Target: 2-polyprenyl-3-methyl-5-hydroxy-6-metoxy-1,4-benzoquinol methylase from Mycoplasmatota (the sequence may be one domain of it): MNSSSSTECPCCLAATEPFVLDRLTFHRCPACGFIMKDPSHHPSPEAEQARYDQHQFAPDDGYDRMMEAFLQDSVLPFLSHGSALDFGCGRTGNLIGRLRDQGFAAAGYDPFYAPDPAALSARYDLVTATEVVEHFRDPKTSWRRLFALVAPGGTLSVTTRFIPADFAGWWYRRDLTHLCFYTERALQSVAGRHGFKVIHTDGCNAITFHRD

Starting nanobody, the first incumbent, with residues counted sequentially along the chain: QVQLVESGGGLVQAGGSLRLACIASGRTFDINNMAWFRQAPGKEREFVAAIKWKDDKTYYGESVKGRFTISRDNAKNTVYLQMNRLKPEDTAVYFCAAPVAIEKTPVRVRLKIFWGQGTQVTVSS

Structure prediction before any mutation:
């Protein structure tokens, strides 16, 4: 964790500019539009896990519909099987089960619920990270790790809500565990820095990257 | 081997329209998705739109949503991009792309993106 004030965008490396909203300090990249909370506002590990536990117990038909759409629109047009890792798989491993049903040899990793580091020592034809990248405490390091998990010819498919025109009024920024916020351009920039190219996006929530 | 050939680019004034076409030939059996990308000078290639081959479901990048429409001709291996309300920032070389599995075993698939040569679109202010 960087303990000094952050001035560098983790997506495109340009200098960021601070602003205050609702008594919180954020850092905005004027080049790519990325926004992050100042590290002083990061929740404790206990508060972070408590928030995740709250989500893992709530039934949510919208989550199931979102995961099915994600698979049909962002994954399956590109890969039908192979090794897969669901990065940030949660307690239940819901997406792992869905990937296995489609024919993937799927595994999961989650720092709270499935923390076995052996999963991170392999490379996968498909890596998924759904509702994960907004939680990165050290996004520069975390994105590097995430891209490194993808085997040659493979894909990384991500969901995170893209920053809308009205960041200030946006419900998504108010979750205490949401620390990083992305535009489509920011996501394209971070991928390009790691040798990946965007091959698909819905323009608002889902994006798939590919490497040779 | 898949070959993709784009056409329909050109010079147009801001607010105008153009329609691009991309014809796929060669070993096209395994195409499941076709897409348009664009690249302005000195910038990275940007996703524009895609269409899923089986059910014609369409996808758009944020910068073009509502202005561009991707479609295809069911009788031909051809995909179209209708570009309306063009802006100077739409100026770019537009590439057609097809992701194709080049290694397909019972346990692994490896993907390669085949690209056309591109067609220039220039939008004057």
């Amino acid at each position: 964790m960087n303990s000094s004030s952050s001035t560098e965008c983790p997506c495109c490396l340009a200098a960021t500019e601070p602003f205050v909203l609702d008594r919180l300090t954020f850092h905005r990249c004027p080049a790519c539009g990325f926004i992050m909370k100042d590290p002083s506002h990061h929740p404790s590990p206990e508060a972070e896990q408590a928030r995740y536990d709250q989500h893992q117990f709530a039934p949510d038909d919208g989550y199931d519909r979102m995961m099915e759409a994600f698979l049909q629109d962002s994954v399956l047009p590109f890969l039908s099987h192979g090794s897969a890792l669901d990065f940030g798989c949660g307690r239940t491993g819901n997406l792992i089960g869905r990937l296995r049903d489609q024919g993937f040899a799927a595994a999961g990793y989650d720092p709270f619920y499935a923390p076995d580091p052996a999963a991170l020592s392999a490379r996968y034809d498909l890596v998924t990270a759904t509702e994960v990248v907004e939680h990165f405490r050290d996004p520069k390091t975390s994105w590097r790790r995430l891209f490194a998990l993808v085997a040659p010819g493979g894909t990384l498919s991500v969901t995170t809500r893209f920053i809308p025109a009205d960041f200030a009024g946006w419900w998504y920024r108010r979750d205490l565990t949401h620390l990083c916020f992305y535009t489509e351009r920011a996501l394209q920039s971070v991928a390009g820095r790691h040798g990946f190219k965007v091959i698909h996006t819905d323009g608002c929530n889902a994006i798939t990257f590919h490497r040779d | 081997q898949v070959q993709l050939v784009e056409s329909g680019g050109g010079l147009v004034q801001a607010g105008g329209s153009l329609r691009l076409a991309c014809i796929a030939s060669g070993r096209t059996f395994d195409i499941n998705n076709m897409a348009w990308f664009r690249q302005a000078p000195g910038k990275e290639r940007e996703f524009v739109a895609a269409i899923k081959w089986k059910d014609d479901k369409t996808y758009y990048g944020e910068s073009v949503k509502g202005r561009f429409t991707i479609s295809r001709d069911n009788a031909k291996n051809t995909v179209y991009l209708q570009m309306n309300r063009l802006k100077p920032e739409d100026t770019a070389v537009y590439f057609c792309a097809a992701p194709v599995a080049i290694e397909k075993t019972p346990v692994r698939v490896r993907l390669k993106i085949f690209w056309g040569q591109g067609t220039q679109v220039t939008v004057s202010s």

All structures and binding outcomes below were computed by a structure prediction model, not measured, and may not reflect real binding.

## Mutant 1: P106Q and V109L

After P106Q and V109L, the predicted affinity for the target was far lower. Both positions lie in CDR3 of the binder. In the incumbent, V109 was packed against L79 and H81, two residues in a loop of the target, while P106 only grazed H81. The model settled on no reliable pose for the mutant, so its new contacts could not be read. Leucine is as greasy as valine but larger, and one plausible reading is that the space beside L79 and H81 did not suit the extra bulk. P106Q came along in the same mutant, so the blame could not be assigned. The incumbent stayed.

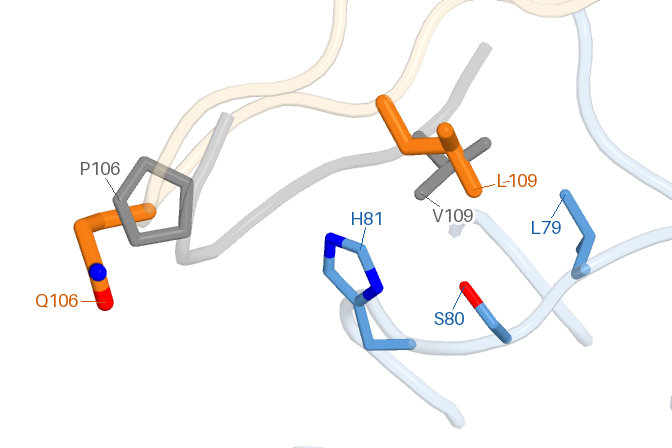
Close-up of V109L and P106Q laid onto the earlier design's pose, with the old side chains in gray, the new ones in orange and target residues L79, S80 and H81 in blue. In every panel, a dashed line is a polar contact in that particular model; some don't hold up in repeat predictions, and the text doesn't count them.

## Mutant 2: K52R, V107T and V109N

If K52R, V107T and V109N were introduced together, the computed verdict for binding was a large impairment. K52, in CDR2, had used its side chain to hydrogen-bond to the backbone of target Q72 and had rested on P77. V107, in CDR3, made only light contact with H81, G82, S83 and D125 of the target. V109 was again the residue seated on L79 and H81. The swap there put a polar amide where an apolar side chain had been, which probably suited L79 poorly. With no dependable pose for the mutant, that remained an inference, and the three swaps could not be separated. The incumbent was kept.

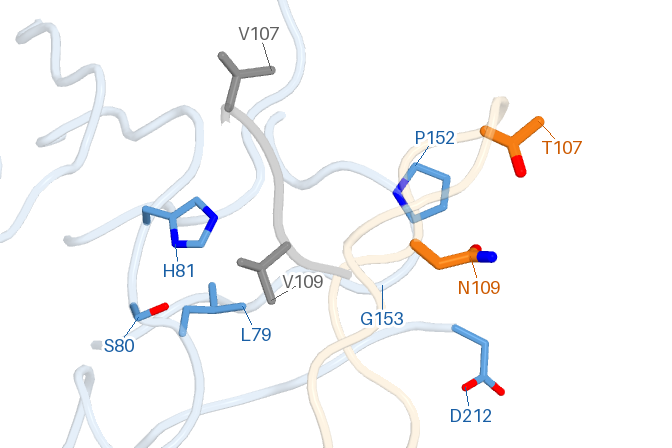
Close-up of V109N and V107T laid onto the earlier design's pose, with target residues L79, S80, H81, P152, G153 and D212.

## Mutant 3: K52R, P106A and V109N

Predicted log: mut=K52R, P106A, V109N vs ref=the incumbent -> far worse. This mutant paired the same swaps at 52 and 109 with a small alanine at 106. P106 had little to lose, since it touched only H81 of the target, and lightly. K52 and V109 had more at stake: the first held the backbone of Q72 and lay against P77, the second covered L79 and H81. The likeliest weak point was again the polar asparagine at an apolar contact, though the model offered no trustworthy pose to confirm it. The incumbent did not change.

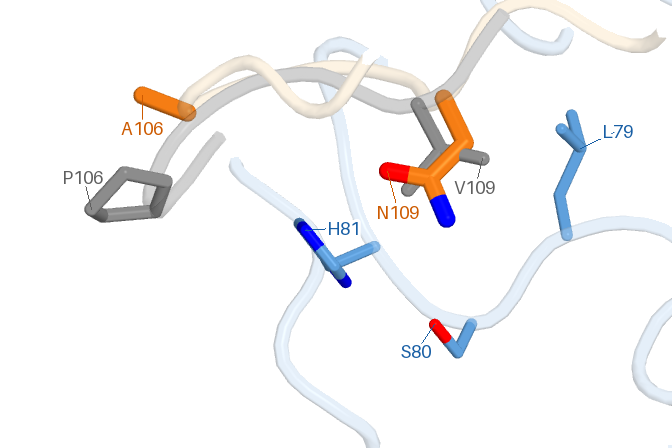
Close-up of V109N and P106A laid onto the earlier design's pose, with target residues L79, S80 and H81.

## Mutant 4: N33T, K52R and V109N

Benchmarked against the incumbent, the variant with N33T, K52R and V109N was predicted to rank far lower for binding. N33 was the new position here. It sits in CDR1 and had packed on F78, an aromatic residue in a helix of the target. Threonine is about as small as asparagine and carries a methyl group, so this swap did not look hostile to F78. The change at 109 again replaced an apolar side chain with a polar one beside L79, and that seemed the more probable source of trouble. The mutant's pose was too uncertain to show which contacts survived. The incumbent carried on.

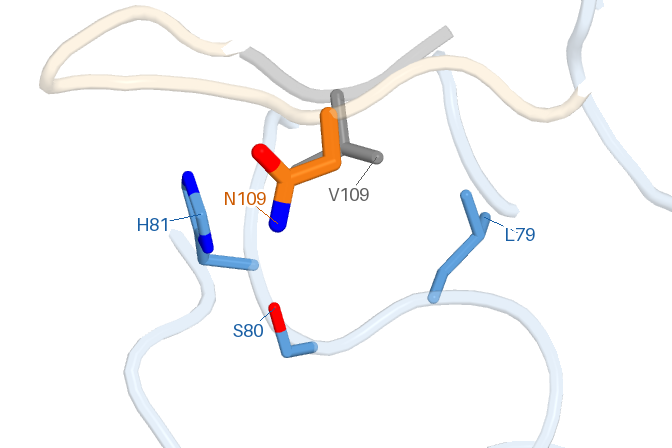
Close-up of V109N laid onto the earlier design's pose, with target residues L79, S80 and H81.

## Mutant 5: P106A and V109N

The short version for P106A and V109N: likely much worse binding, according to the model. K52 was left alone this time, so its hydrogen bond to the backbone of Q72 was not directly altered. The two swaps were both in CDR3, at the lightly placed P106 and at V109, which packed on L79 and H81 of the target. That the loss appeared without K52R showed that the arginine was not needed to produce it. Poor burial of a polar asparagine remained a fair explanation, but the prediction gave no firm placement for the mutant. The incumbent held.

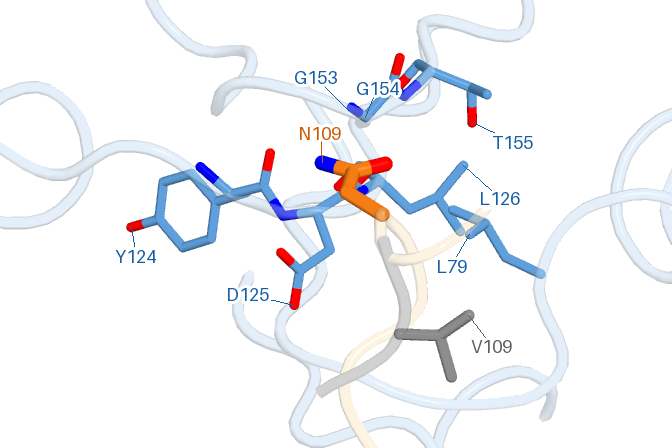
Close-up of V109N laid onto the earlier design's pose, with target residues L79, Y124, D125, L126, G153, G154 and T155.

## Mutant 6: A50Y, K52Y and L111V

Applied to the incumbent, A50Y, K52Y and L111V together strongly disfavored binding in the prediction. A50, in CDR2, made slight contact with target H200, and tyrosine there was a large increase in size. K52Y removed the positive charge from a side chain that had hydrogen-bonded to the backbone of Q72. L111, in CDR3, packed on F78 and H210 of the target, and its backbone hydrogen-bonded with G153 and H210. Valine is smaller than leucine and may have covered F78 and H210 less fully. No single swap could be held responsible, and no clear pose emerged. The incumbent stayed in place.

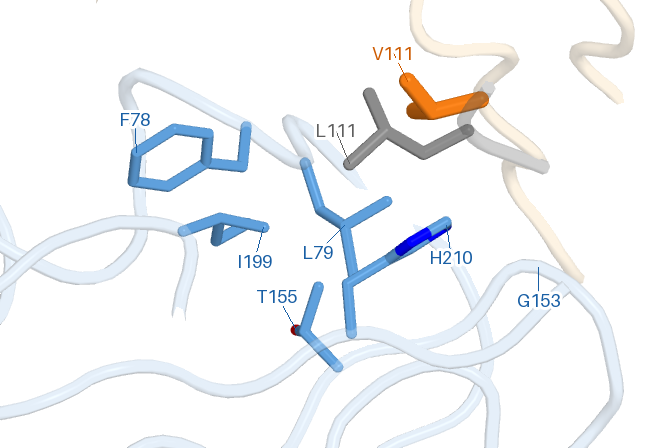
Close-up of L111V laid onto the earlier design's pose, with target residues F78, L79, G153, T155, I199 and H210.

## Mutant 7: K52R and V109N

After K52R and V109N, the affinity for the target was predicted to be lower, a plain drop rather than a large one. Arginine kept the positive charge of K52, the residue that had reached the backbone of Q72 and lain on P77. V109N again exchanged the apolar contact with L79 and H81 for a polar side chain, and that mismatch could account for the loss. The contacts did not explain why this drop was smaller than in the mutants with more swaps, because the new pose was not reliable. The incumbent was retained.

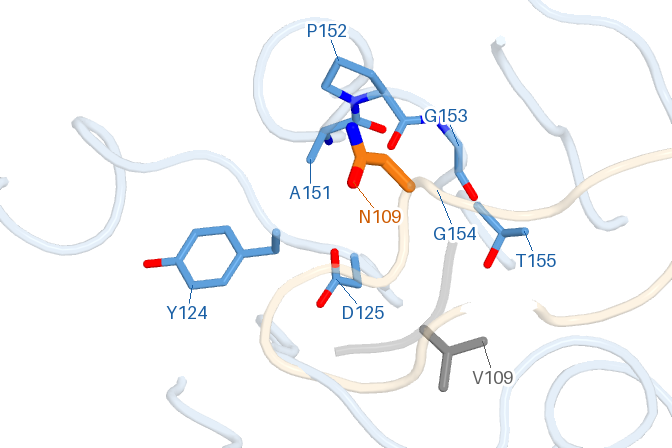
Close-up of V109N laid onto the earlier design's pose, with target residues Y124, D125, A151, P152, G153, G154 and T155.

## Mutant 8: V107T and V109N

If V107T and V109N were introduced, the modelled verdict for binding was a large impairment. Both swaps made CDR3 more polar. V107 had only brushed H81, G82, S83 and D125 of the target, so a threonine there had little packing to give up. V109 had a fuller contact with L79 and H81, and asparagine was again a doubtful match for that apolar patch. The two swaps were not tested apart, and the model did not commit to a pose. The incumbent remained.

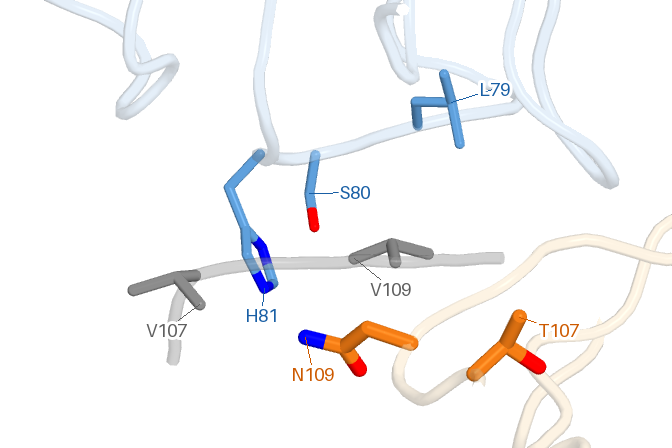
Close-up of V109N and V107T laid onto the earlier design's pose, with target residues L79, S80 and H81.

## Mutant 9: N33T, K52R and V107T

Predicted log: mut=N33T, K52R, V107T vs ref=the incumbent -> far better. V109 was left as valine. T33 packed on both P77 and F78 of the target, where N33 had reached only F78. R52 kept the side-chain hydrogen bond to the backbone of Q72 and added a salt bridge with D73, although it no longer packed on P77. T107 still made only light contact, now with G82, S83 and D125.

Elsewhere, the backbone of binder V109 gained a hydrogen bond to D125 and K54 gained one to Q72. On the debit side, F37 lost its packing on V198, R108 lost its packing on D125 and its hydrogen bond to the backbone of P152, and E62 came near the like-charged E184. The new attraction between R52 and D73 probably helped, but the three swaps shared the credit. This mutant became the incumbent.

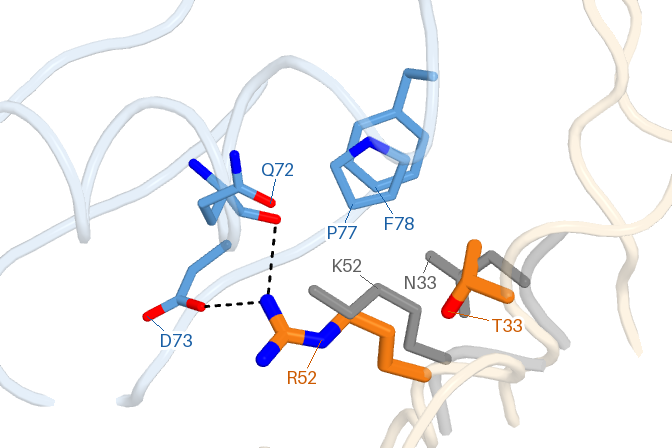
Close-up of K52R and N33T, with target residues Q72, D73, P77 and F78.

## Mutant 10: P99D, T107E and R108H

Benchmarked against the new incumbent, the variant with P99D, T107E and R108H was predicted to rank far lower for binding. All three positions are in CDR3. P99 had packed on target F78. R108 had formed a salt bridge with D125 and hydrogen bonds to S83 and to the backbone of R123, while T107 lay lightly near D125. The swaps added two negative charges and took away a dependable positive one, a poor trade close to an aspartate. That charge argument was an inference for the set as a whole, since the mutant had no well-defined pose. The incumbent was unchanged.

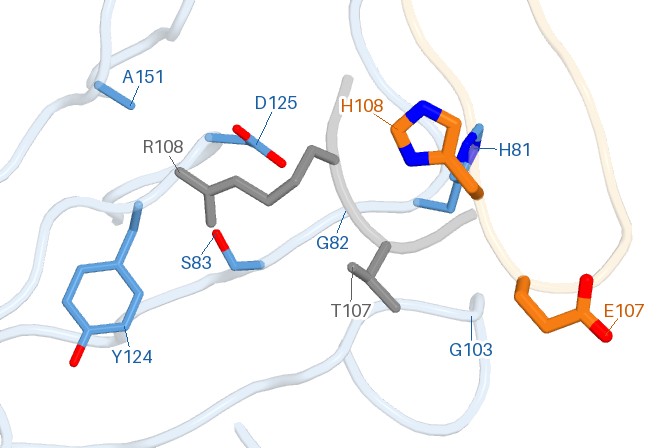
Close-up of R108H and T107E laid onto the earlier design's pose, with target residues H81, G82, S83, G103, Y124, D125 and A151.

## Mutant 11: D56G and P106A

The short version for D56G and P106A: likely better binding, by a plain margin in the prediction. Neither swap made a notable new contact of its own. Position 56, in CDR2, had no steady contact with the target before or after, and A106 touched H81 as lightly as P106 had. The gains appeared elsewhere in CDR3: the side chain of K104 hydrogen-bonded to the backbone of target P152, and R108 packed on D125 again. The contacts did not show how the swaps led to those changes, or which of the two mattered. This mutant became the incumbent.

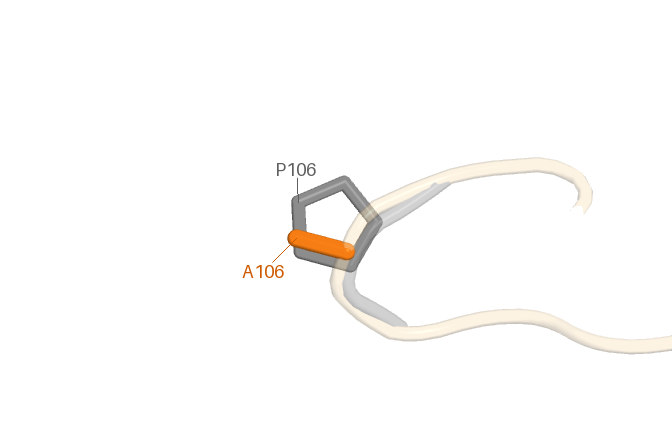
Close-up of P106A, where no target residue is close enough to be drawn.

## Mutant 12: N32Y and L111F

Applied to the incumbent, N32Y and L111F strongly disfavored binding in the model. N32, in CDR1, had packed on target P77. L111 had packed on F78 and H210, with its backbone hydrogen-bonded to G153 and H210. Both swaps brought in large aromatic side chains. Aromatic residues often suit a surface with proline and phenylalanine, but here the added bulk may have been too much for the space available. The model gave no settled pose, so the two positions could not be told apart. The incumbent stayed.

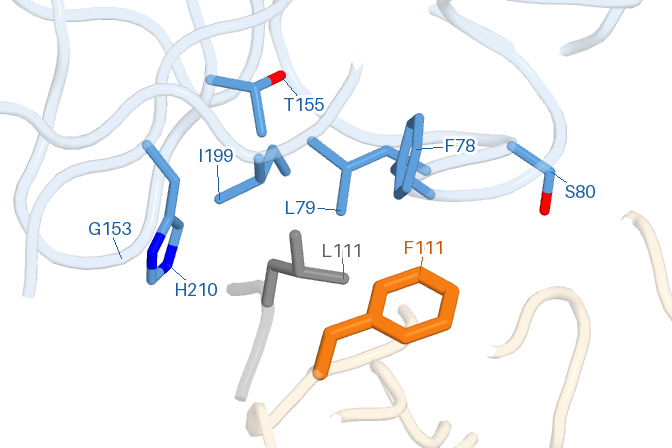
Close-up of L111F laid onto the earlier design's pose, with target residues F78, L79, S80, G153, T155, I199 and H210.

## Mutant 13: L111V and I113L

After L111V and I113L, the predicted affinity for the target was far lower. Both swaps kept CDR3 apolar and altered only the size or shape of the side chains. L111 had covered F78 and H210 of the target, and I113 had packed on H210 as well. Since polarity did not change, a looser fit around these residues was the likelier cause, with the smaller valine a candidate. The pose was too uncertain to test that. The incumbent was kept.

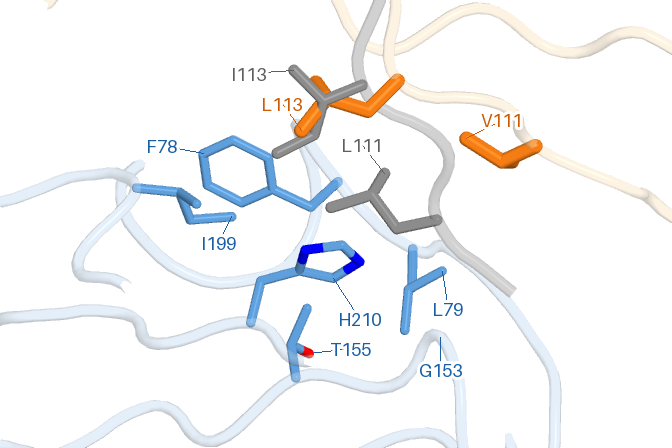
Close-up of L111V and I113L laid onto the earlier design's pose, with target residues F78, L79, G153, T155, I199 and H210.

## Mutant 14: T33N and R110S

If T33N and R110S were introduced, the expected verdict for binding was a large impairment. T33N restored the starting residue in CDR1, where threonine had packed on P77 and F78 and asparagine had earlier packed on F78 alone. R110, in CDR3, had packed on target G153, and serine is much shorter. Less side-chain contact at both places would fit the result, but the mutant lacked a dependable pose and the shares of the two swaps stayed unknown. The incumbent held.

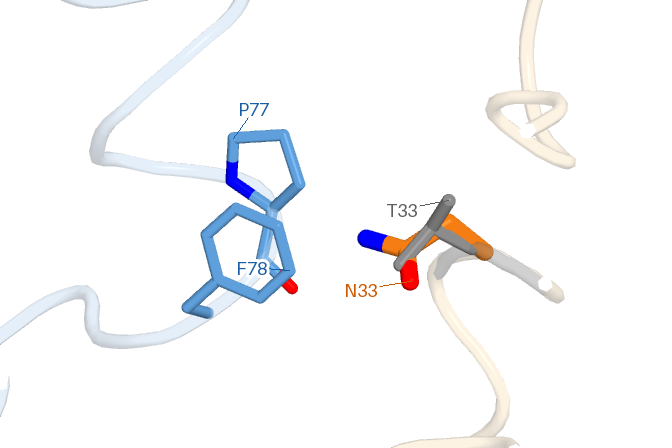
Close-up of T33N laid onto the earlier design's pose, with target residues P77 and F78.

## Mutant 15: A106I, R108M and L111N

Predicted log: mut=A106I, R108M, L111N vs ref=the incumbent -> far worse. R108 had paired its charge with D125, packed on it and hydrogen-bonded to S83; methionine carries no charge to replace that salt bridge. L111N put a polar side chain against F78 and H210, while A106 had touched only H81, lightly. Losing the charge pair was one likely cost, though the model found no clear pose and could not divide the loss among the swaps. The incumbent was not replaced.

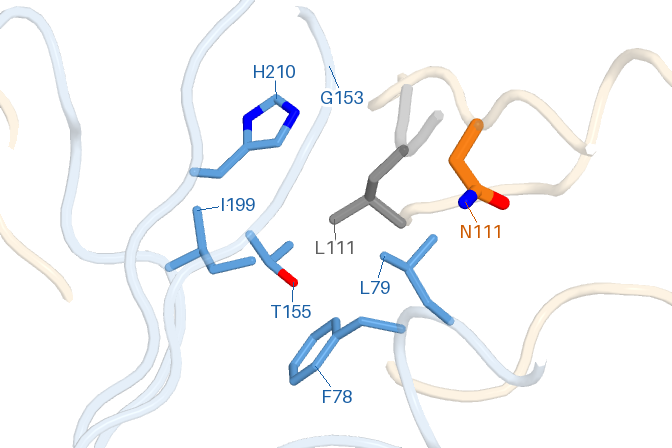
Close-up of L111N laid onto the earlier design's pose, with target residues F78, L79, G153, T155, I199 and H210.

## The best design

The best design overall was mutant 11, which carried N33T, K52R, D56G, P106A and V107T relative to the start. It was predicted to bind far better than the starting nanobody, and the model was confident in its interface.

Best design: QVQLVESGGGLVQAGGSLRLACIASGRTFDINTMAWFRQAPGKEREFVAAIRWKDGKTYYGESVKGRFTISRDNAKNTVYLQMNRLKPEDTAVYFCAAPVAIEKTATRVRLKIFWGQGTQVTVSS

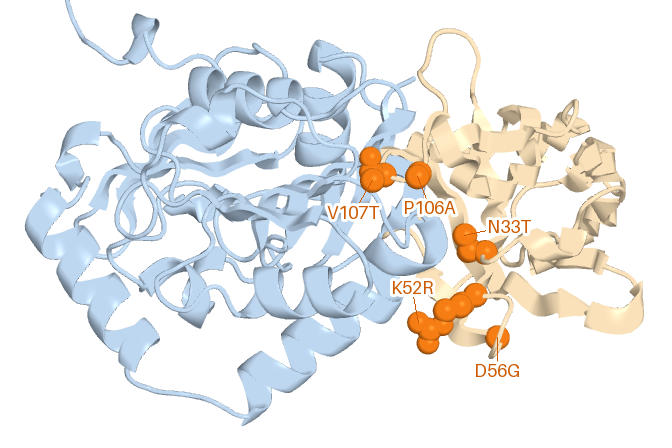
The whole final complex, with the target in pale blue, the binder in pale orange and the side chains that differ from the start as orange spheres.

## What this target wants from a binder

The predictions favored an apolar CDR3 core with positive charge around it. Position 109 called for valine, set against L79 and H81: leucine and asparagine appeared there only in losing mutants, always with other swaps. Position 111 favored leucine against F78 and H210, since valine, phenylalanine and asparagine all came with large predicted losses, again in company. Isoleucine at 113 and proline at 99 were also worth keeping, on thinner evidence.

Positive side chains suited the acidic spots. R108 faced D125, and both histidine and methionine there belonged to losing sets. R52 and K57 faced D73; arginine at 52 was carried in the best design, although lysine also served in the start. At 33, a small threonine beside P77 and F78 was favored over asparagine, but never in isolation.

Positions 56, 106 and 107 touched the target little or not at all and accepted glycine, alanine and threonine. The things to avoid, as far as the predictions go, are polar or resized side chains at 109 and 111, added negative charge near D125, and loss of the arginine at 108.